# Reading an antibody interface with a RecG C-terminal domain protein

The starting design is an antibody Fv that sits across helices and neighboring loops of its target, an ATP-dependent DNA helicase RecG C-terminal domain-containing protein from Eubacteriales. All structures and binding effects here are computed, not measured.

Target sequence: MAKVYTEEVDIERVKVDIKSGEVDIESTKVDIRNKLLSFSDTISEKTINHTVEIFSKCGKENCFGRTIVEEITGLKPSRASKLIKLLVDSEVIVPVTGHGKGKYRFQ

Starting design: VH: QITLKESGPTLVKPTQTLTLTCTVSGFSLTRDHVNWIRQPPGKALEWLGVIRRPGVTRYNAAFMSRLTITKDNSKNQVVLTMNNMDPVDTATYYCARGFPSDGITRIDYWGQGTLVTVSS VL: DIQMTQSPSSLSASVGDRVTITCKASQDVSFSVAWYQQKPGKAPKLLIYDASTRFTGVPDRFSGSGYGTDFTFTISSLQPEDIATYFCQQDLVPPYTFGQGTKLEIK

The two are predicted to dock like this:
Amino acid sequence: MAKVYTEEVDIERVKVDIKSGEVDIESTKVDIRNKLLSFSDTISEKTINHTVEIFSKCGKENCFGRTIVEEITGLKPSRASKLIKLLVDSEVIVPVTGHGKGKYRFQ
Amino acid sequence: QITLKESGPTLVKPTQTLTLTCTVSGFSLTRDHVNWIRQPPGKALEWLGVIRRPGVTRYNAAFMSRLTITKDNSKNQVVLTMNNMDPVDTATYYCARGFPSDGITRIDYWGQGTLVTVSS
Amino acid sequence: DIQMTQSPSSLSASVGDRVTITCKASQDVSFSVAWYQQKPGKAPKLLIYDASTRFTGVPDRFSGSGYGTDFTFTISSLQPEDIATYFCQQDLVPPYTFGQGTKLEIK
């Protein structure tokens, strides 16, 4: 049942008491879950957790590529690339244009 | 078992509105996406847009001002509406399943296609 | 929009030959490339997705490889029924653009 699975992740979405962005961080975690689940009902808890890990390190201001995703999540290159594709498809992240570098940021 | 079928064939006059219905079977519109793609005679395929499981749409910017995709999950139908048709829009139009899963999305099953001719 | 450029635009080969078609993306598309076969008057059929994964029921003579911007599609031993036009497609960034196609004929 997706609701029970979601509640475990919601508990992990600990609010961060940082001045600017405190509500935005918590809202963004909920927004991430909602966007992913609206894209596919087969999204795993691990996928949601990896996405939250990347957001925690990069926020909305910092661009990242596949190598950074691998470093943050521990995923091998193929799985990191599949995660990135899912995040772009679900509009959680957007490609950053320029120089063909394969960079993304949260939106 | 998975099938998609476009309505038509259709003849429209320039400036008229095209409406195509894609009827699907073997999968659920509450879980999977449906794309519209067209192929002008002798030319490459052009992706037009997609409607996702929650009803959210994404369109090719080149067509966004005149393109609308809607669906009725209970009727297994996806509807393409394209305003202000022009002879250059003559093409075979396809609906195709977009199958989402963890880490991958693909356009895997295509309808047979329907010819849309735009002429006076 | 990401441009997908195929080479060659047409080719002719004998039954049993190894056939190679390339596709170059105008910017990094990671693994997100699919290859389709289209016979005259028919809808495309998916052969390869995620650059190198064969779709269900596709014979193992069809293969793909590549990452980033340079992609290769190979038929290891050409069969008479392989006469078709072959298209690559990137499916990372909307609009999901297709290559112009490679028309394959048997000598």

H: and L: mark the binder's heavy and light chains, and residues without a prefix belong to the target. Numbering runs sequentially along each chain.

The heavy chain gathers H:His33, H:Pro100 and H:Thr105 around target Phe39. H:Arg31 forms a salt bridge with Asp41, while H:Arg52 and H:Arg58 pair with Glu91. On the light chain, L:Asp91 pairs with Lys85, and L:Leu92 rests against Lys85 and Val88. This design is the first lead.

## L:S32T

Does L:S32T make this a better or a worse binder in the model?

Prediction: Neither; it stays comparable. L:Ser32, in CDR-L1, only grazes Lys85. Threonine adds a methyl group, but the variant has no reliable pose to show what that group touches. The starting design remains the current lead.

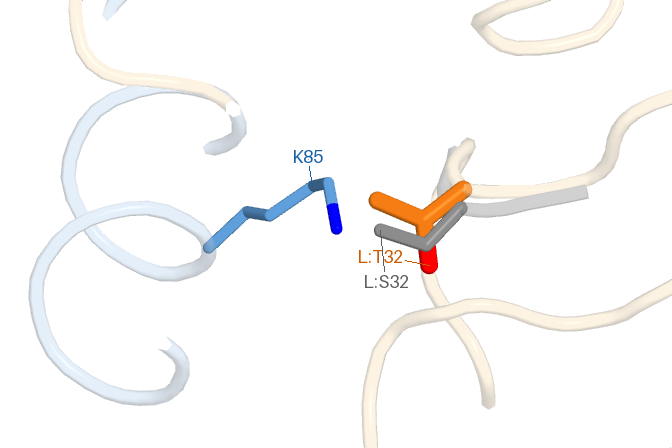
L:S32T beside target Lys85, with the old side chain gray, the new one orange and target residues blue. Each close-up shows one of several predicted models, with close polar atoms joined by dashes; the description keeps to bonds found in a majority of the models.

## H:T105S

What is your best estimate: does H:T105S strengthen, weaken or preserve binding?

Prediction: It strengthens binding, by this estimate. Threonine and serine both lie against Phe39 from this CDR-H3 position, so the contacts do not explain the gain. Shedding a methyl group may ease a tight fit. The mutation is carried forward.

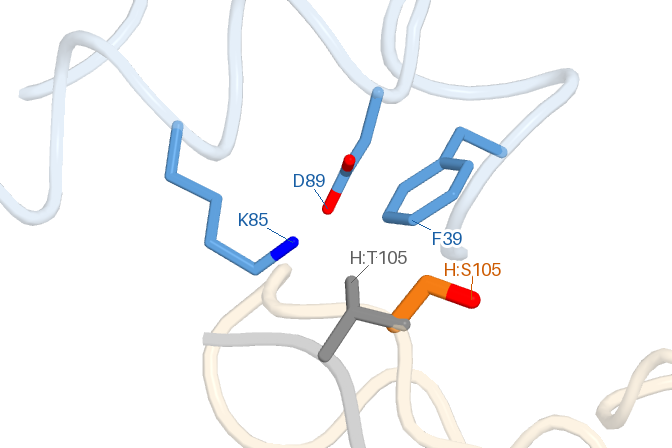
H:T105S with target Phe39, Lys85 and Asp89.

## H:R53E

Is H:R53E expected to strengthen the binder's hold on the target?

Prediction: No, binding gets far weaker. In CDR-H2, H:Arg53 hydrogen-bonds to the Leu37 backbone and lies along Ser38 through Asp41. The variant cannot be placed with confidence, but glutamate cannot donate that bond and would plausibly be repelled by Asp41. The current lead stands.

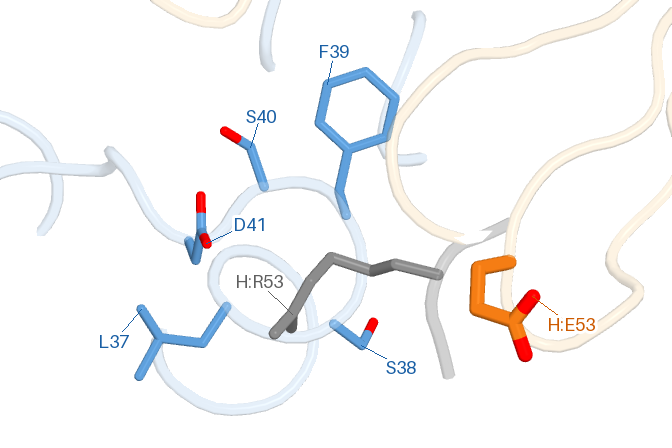
H:R53E with the target stretch from Leu37 to Asp41.

## H:G103R

If the current lead acquires H:G103R, which way does computed binding move?

Prediction: Probably nowhere; it stays flat. H:Gly103 in CDR-H3 brushes Phe39, Ile43 and Leu86, whereas arginine puts a positive charge near the likewise positive Lys85. H:His33 loses its hold on Phe39, and H:Arg52 its bond to the Asp89 backbone. In exchange, H:Arg53 gains a salt bridge with Asp41, and H:Ile104 meets Phe39 and Asp89. These shifts seem to cancel, and the mutation is not kept.

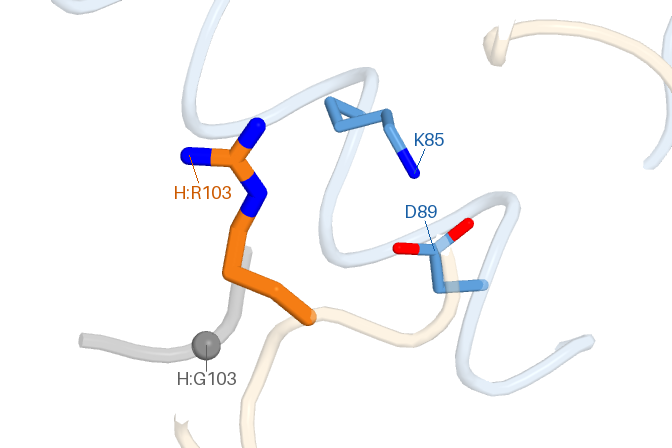
H:G103R near target Lys85 and Asp89, with the old binder laid onto the new pose.

## L:F31I

Is there any predicted binding penalty from L:F31I?

Prediction: None; it is a bonus. Both side chains press against Ser81 from CDR-L1, and elsewhere H:Pro54 loses its packing with Ser38, so the contacts offer no clear reason. The smaller, branched isoleucine may fit the helix surface better than a flat ring. This variant becomes the current lead.

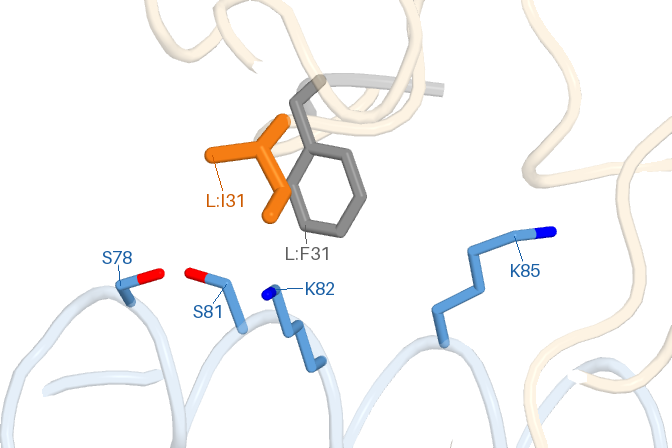
L:F31I with target Ser78, Ser81, Lys82 and Lys85.

## H:R53I

What is the modelled effect of H:R53I on binding?

Prediction: Negative. In the current lead, H:Arg53 hydrogen-bonds to the backbones of Leu37 and Ser38 and lies against Ser38 and Phe39. Isoleucine merely skims Phe39 and Ser40, and H:Arg52 also slips off Phe39. Since acidic and hydrophobic replacements both fare worse, this position appears to need arginine's reach and hydrogen-bond donors. H:Arg53 stays.

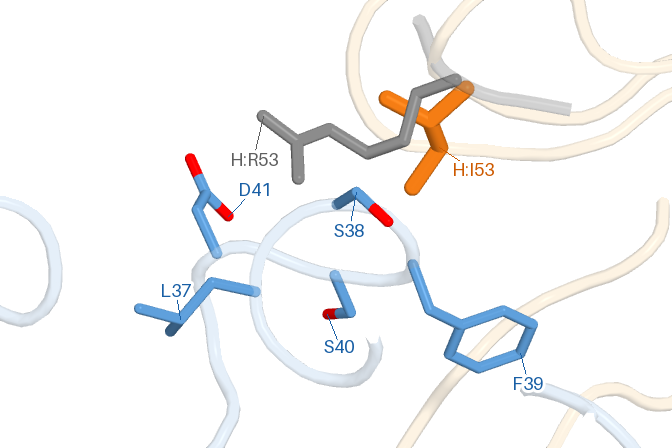
H:R53I with target Leu37, Ser38, Phe39, Ser40 and Asp41.

## H:R58H

Would you expect H:R58H to give a better or a worse binder?

Prediction: A worse binder. The salt bridge from this CDR-H2 arginine to Glu91 gives way to a hydrogen bond, and L:Leu92 loses contact with Tyr104. Histidine is shorter and mostly uncharged, which probably makes it a poorer partner for the carboxylate. The current lead is unchanged.

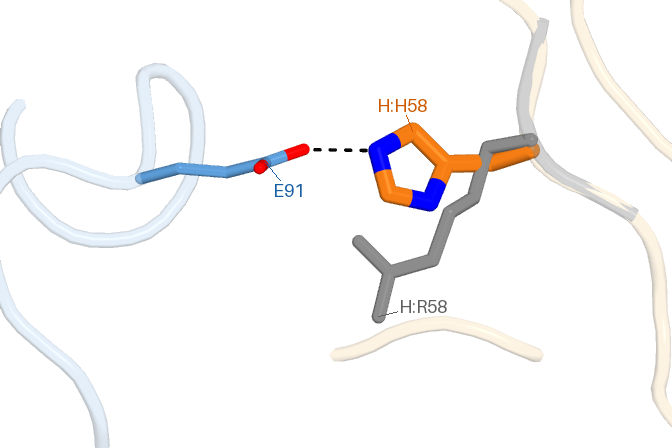
H:R58H beside target Glu91, with the old binder superimposed on the new pose.

## H:R52N

By your estimate, does H:R52N strengthen, weaken or preserve binding?

Prediction: It weakens binding. H:Arg52 does three jobs from CDR-H2: it rests on Phe39, hydrogen-bonds to the Asp89 backbone and pairs with Glu91. The short, neutral asparagine keeps only the first. H:Arg58 takes over the Asp89 bond and H:Pro54 returns to Ser38, but these apparently cannot replace the salt bridge. The mutation is dropped.

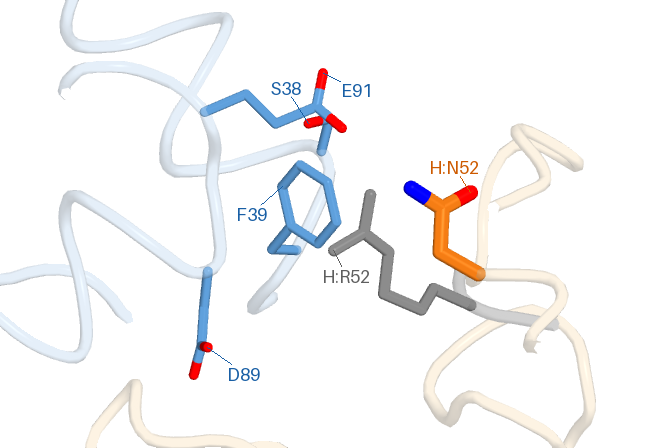
H:R52N with target Ser38, Phe39, Asp89 and Glu91.

## H:P54L + H:I104G

Does H:P54L + H:I104G strengthen the binder's modelled hold?

Prediction: Yes, by a large margin. In CDR-H2, leucine settles against Ser38, which proline hardly reaches. In CDR-H3, glycine gives up isoleucine's packing with Lys82 and Lys85, leaving only glancing contacts. H:Pro100 now lies against Phe39 and Ser40 and bonds to Ser40 through its backbone, although H:Arg53 loses its Phe39 contact.

Removing a bulky side chain may let CDR-H3 seat better, but neither mutation is tested alone, so the credit belongs to the pair. Both are carried forward.

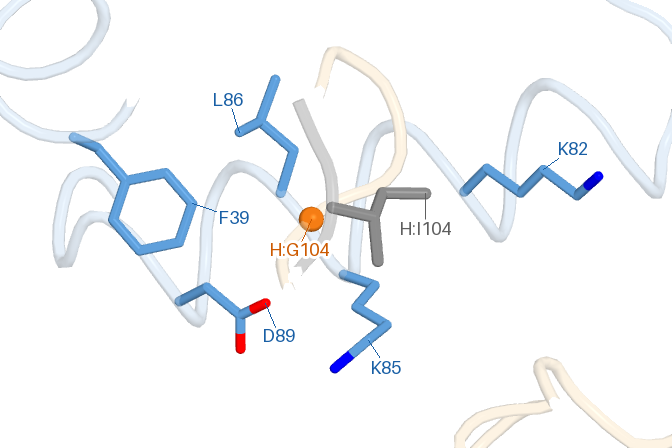
H:I104G with target Phe39, Lys82, Lys85, Leu86 and Asp89.

## H:S105R

Suppose the current lead acquires H:S105R: in which direction does predicted binding move?

Prediction: Most likely downward, and steeply. H:Ser105 sits against Phe39 while its backbone hydrogen-bonds to Lys85 and Asp89. No trustworthy pose emerges for the variant. Given that serine also outperforms threonine, this CDR-H3 site probably has little room, and a positive charge near Lys85 may add to the cost. Serine stays.

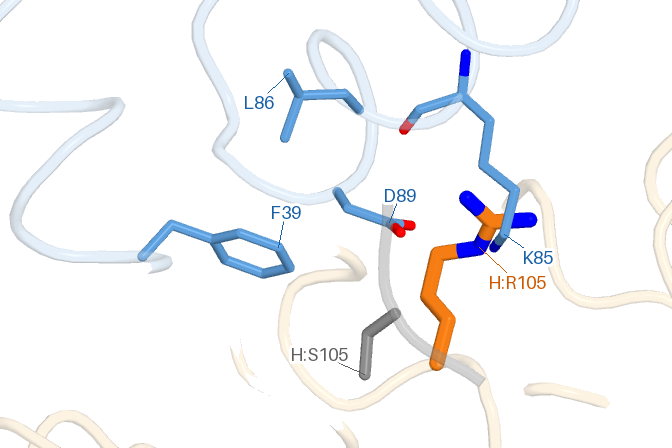
H:S105R among target Phe39, Lys85, Leu86 and Asp89, with the variant laid onto the earlier design's pose.

## H:L54K + H:V56K

Does H:L54K + H:V56K carry any computed binding penalty?

Prediction: None, and no bonus either. H:Lys54 meets Ser38 as leucine does. Further along CDR-H2, H:Val56 has no stable target contact, whereas H:Lys56 forms a salt bridge with Glu91. However, H:Arg58 loses its own bridge to Glu91, so one ion pair seems simply to replace another. Neither mutation is kept.

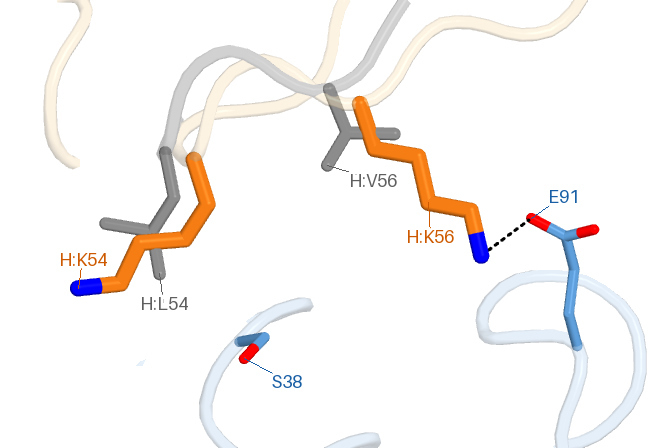
H:L54K + H:V56K with target Ser38 and Glu91.

## L:S30Q

How is L:S30Q expected to affect binding?

Prediction: Positively. L:Ser30 in CDR-L1 scarcely reaches Ser81 and Tyr104. Glutamine hydrogen-bonds to both and lies against Ile84 and Tyr104. Its extra length likely carries a polar group across a gap that serine cannot span. This variant becomes the current lead.

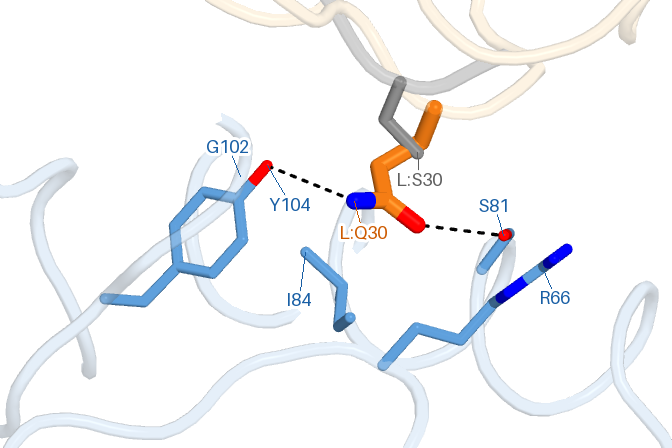
L:S30Q with target Arg66, Ser81, Ile84, Gly102 and Tyr104.

## H:H33K + H:G104W

Does H:H33K + H:G104W turn the current lead into a better or a worse predicted binder?

Prediction: A far worse binder. H:His33 in CDR-H1 touches Phe39 and hydrogen-bonds to its backbone, while lysine finds no lasting contact. In CDR-H3, tryptophan replaces glycine's light touches with packing against Phe39 and Asp89 and a bond to the Asp89 backbone. Yet H:Arg31 loses its bridge to Asp41, H:Arg53 its bond to Ser38, and H:Pro100 its contact with Phe39.

The missing histidine, the added bulk or both could be responsible. The pair is discarded.

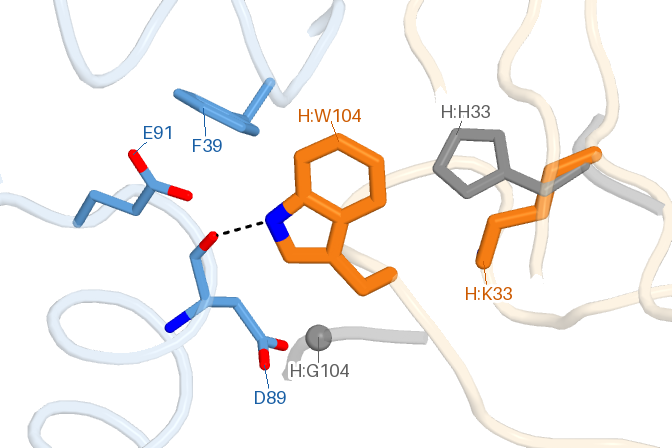
H:H33K + H:G104W near target Phe39, Asp89 and Glu91, with the old binder laid onto the new pose.

## H:D102N

Would you estimate that H:D102N strengthens, weakens or preserves binding?

Prediction: It preserves binding, by this estimate. H:Asp102 in CDR-H3 hydrogen-bonds to Thr47 and to both the backbone and side chain of Ser44. Asparagine keeps these bonds and trades packing against Ile43 for a bond to the Thr42 backbone. Hydrogen bonding therefore seems to matter more here than charge. The current lead keeps aspartate.

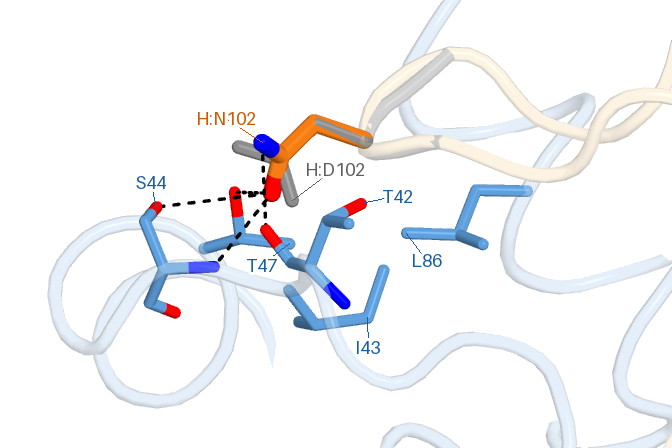
H:D102N with target Thr42, Ile43, Ser44, Thr47 and Leu86.

## H:L54I

Does H:L54I tighten the computed hold on the target?

Prediction: No, binding stays roughly where it is. Leucine and isoleucine both rest against Ser38, and H:Arg53 gains packing there too. This CDR-H2 position appears indifferent to where the side chain branches. Leucine is retained.

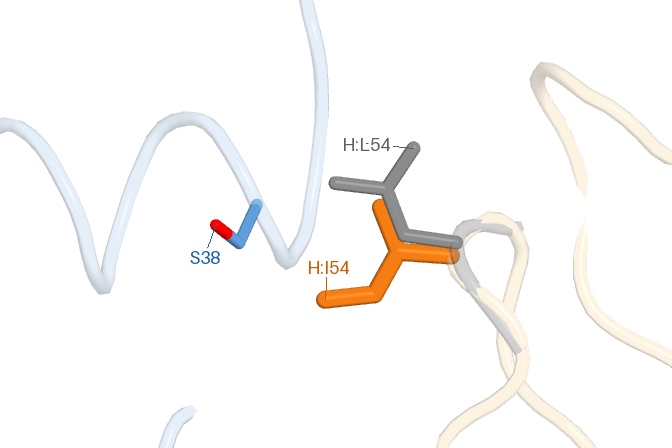
H:L54I beside target Ser38.

## The final design

The best design overall is the L:S30Q variant, which carries H:P54L + H:I104G + H:T105S + L:S30Q + L:F31I. It is predicted to bind far better than the starting design, and its interface is modelled with confidence.

Final design: VH: QITLKESGPTLVKPTQTLTLTCTVSGFSLTRDHVNWIRQPPGKALEWLGVIRRLGVTRYNAAFMSRLTITKDNSKNQVVLTMNNMDPVDTATYYCARGFPSDGGSRIDYWGQGTLVTVSS VL: DIQMTQSPSSLSASVGDRVTITCKASQDVQISVAWYQQKPGKAPKLLIYDASTRFTGVPDRFSGSGYGTDFTFTISSLQPEDIATYFCQQDLVPPYTFGQGTKLEIK

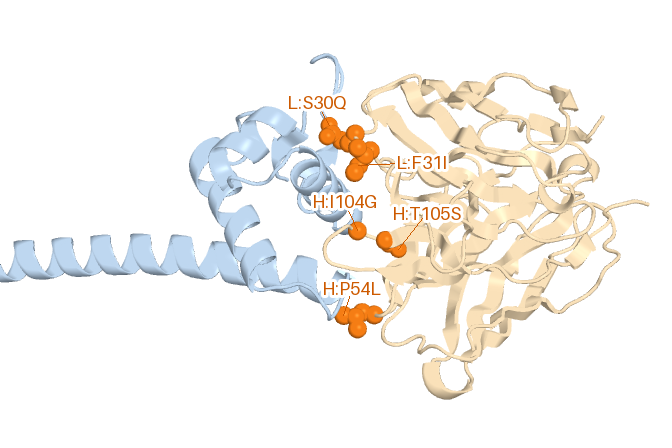
The final complex, with the target pale blue, the binder pale orange and side chains that differ from the start as orange spheres.

## What this target wants from a binder

The predictions favor surrounding target Phe39 with H:His33, H:Arg52, H:Pro100 and H:Ser105, flanked by arginines. H:Arg53 binds the backbone of Leu37 and Ser38, while H:Arg52 and H:Arg58 pair with Glu91. The salt bridges from H:Arg31 to Asp41 and from L:Asp91 to Lys85 also appear in the final model, though no variant tests them directly.

In CDR-H3, they favor a small serine at H:105 and accept aspartate or asparagine at H:102. Glycine at H:104 is favored together with leucine at H:54, where isoleucine serves about as well. In CDR-L1, they favor glutamine at L:30 to reach Ser81 and Tyr104, and isoleucine over phenylalanine at L:31.

The computed results argue against shorter neutral or acidic replacements for the CDR-H2 arginines, a large charged residue at H:105, and lysine at H:33 combined with tryptophan at H:104. Extra positive charge at H:103, or at H:54 and H:56 together, brings no predicted gain, probably because the new contacts come at the expense of existing ones.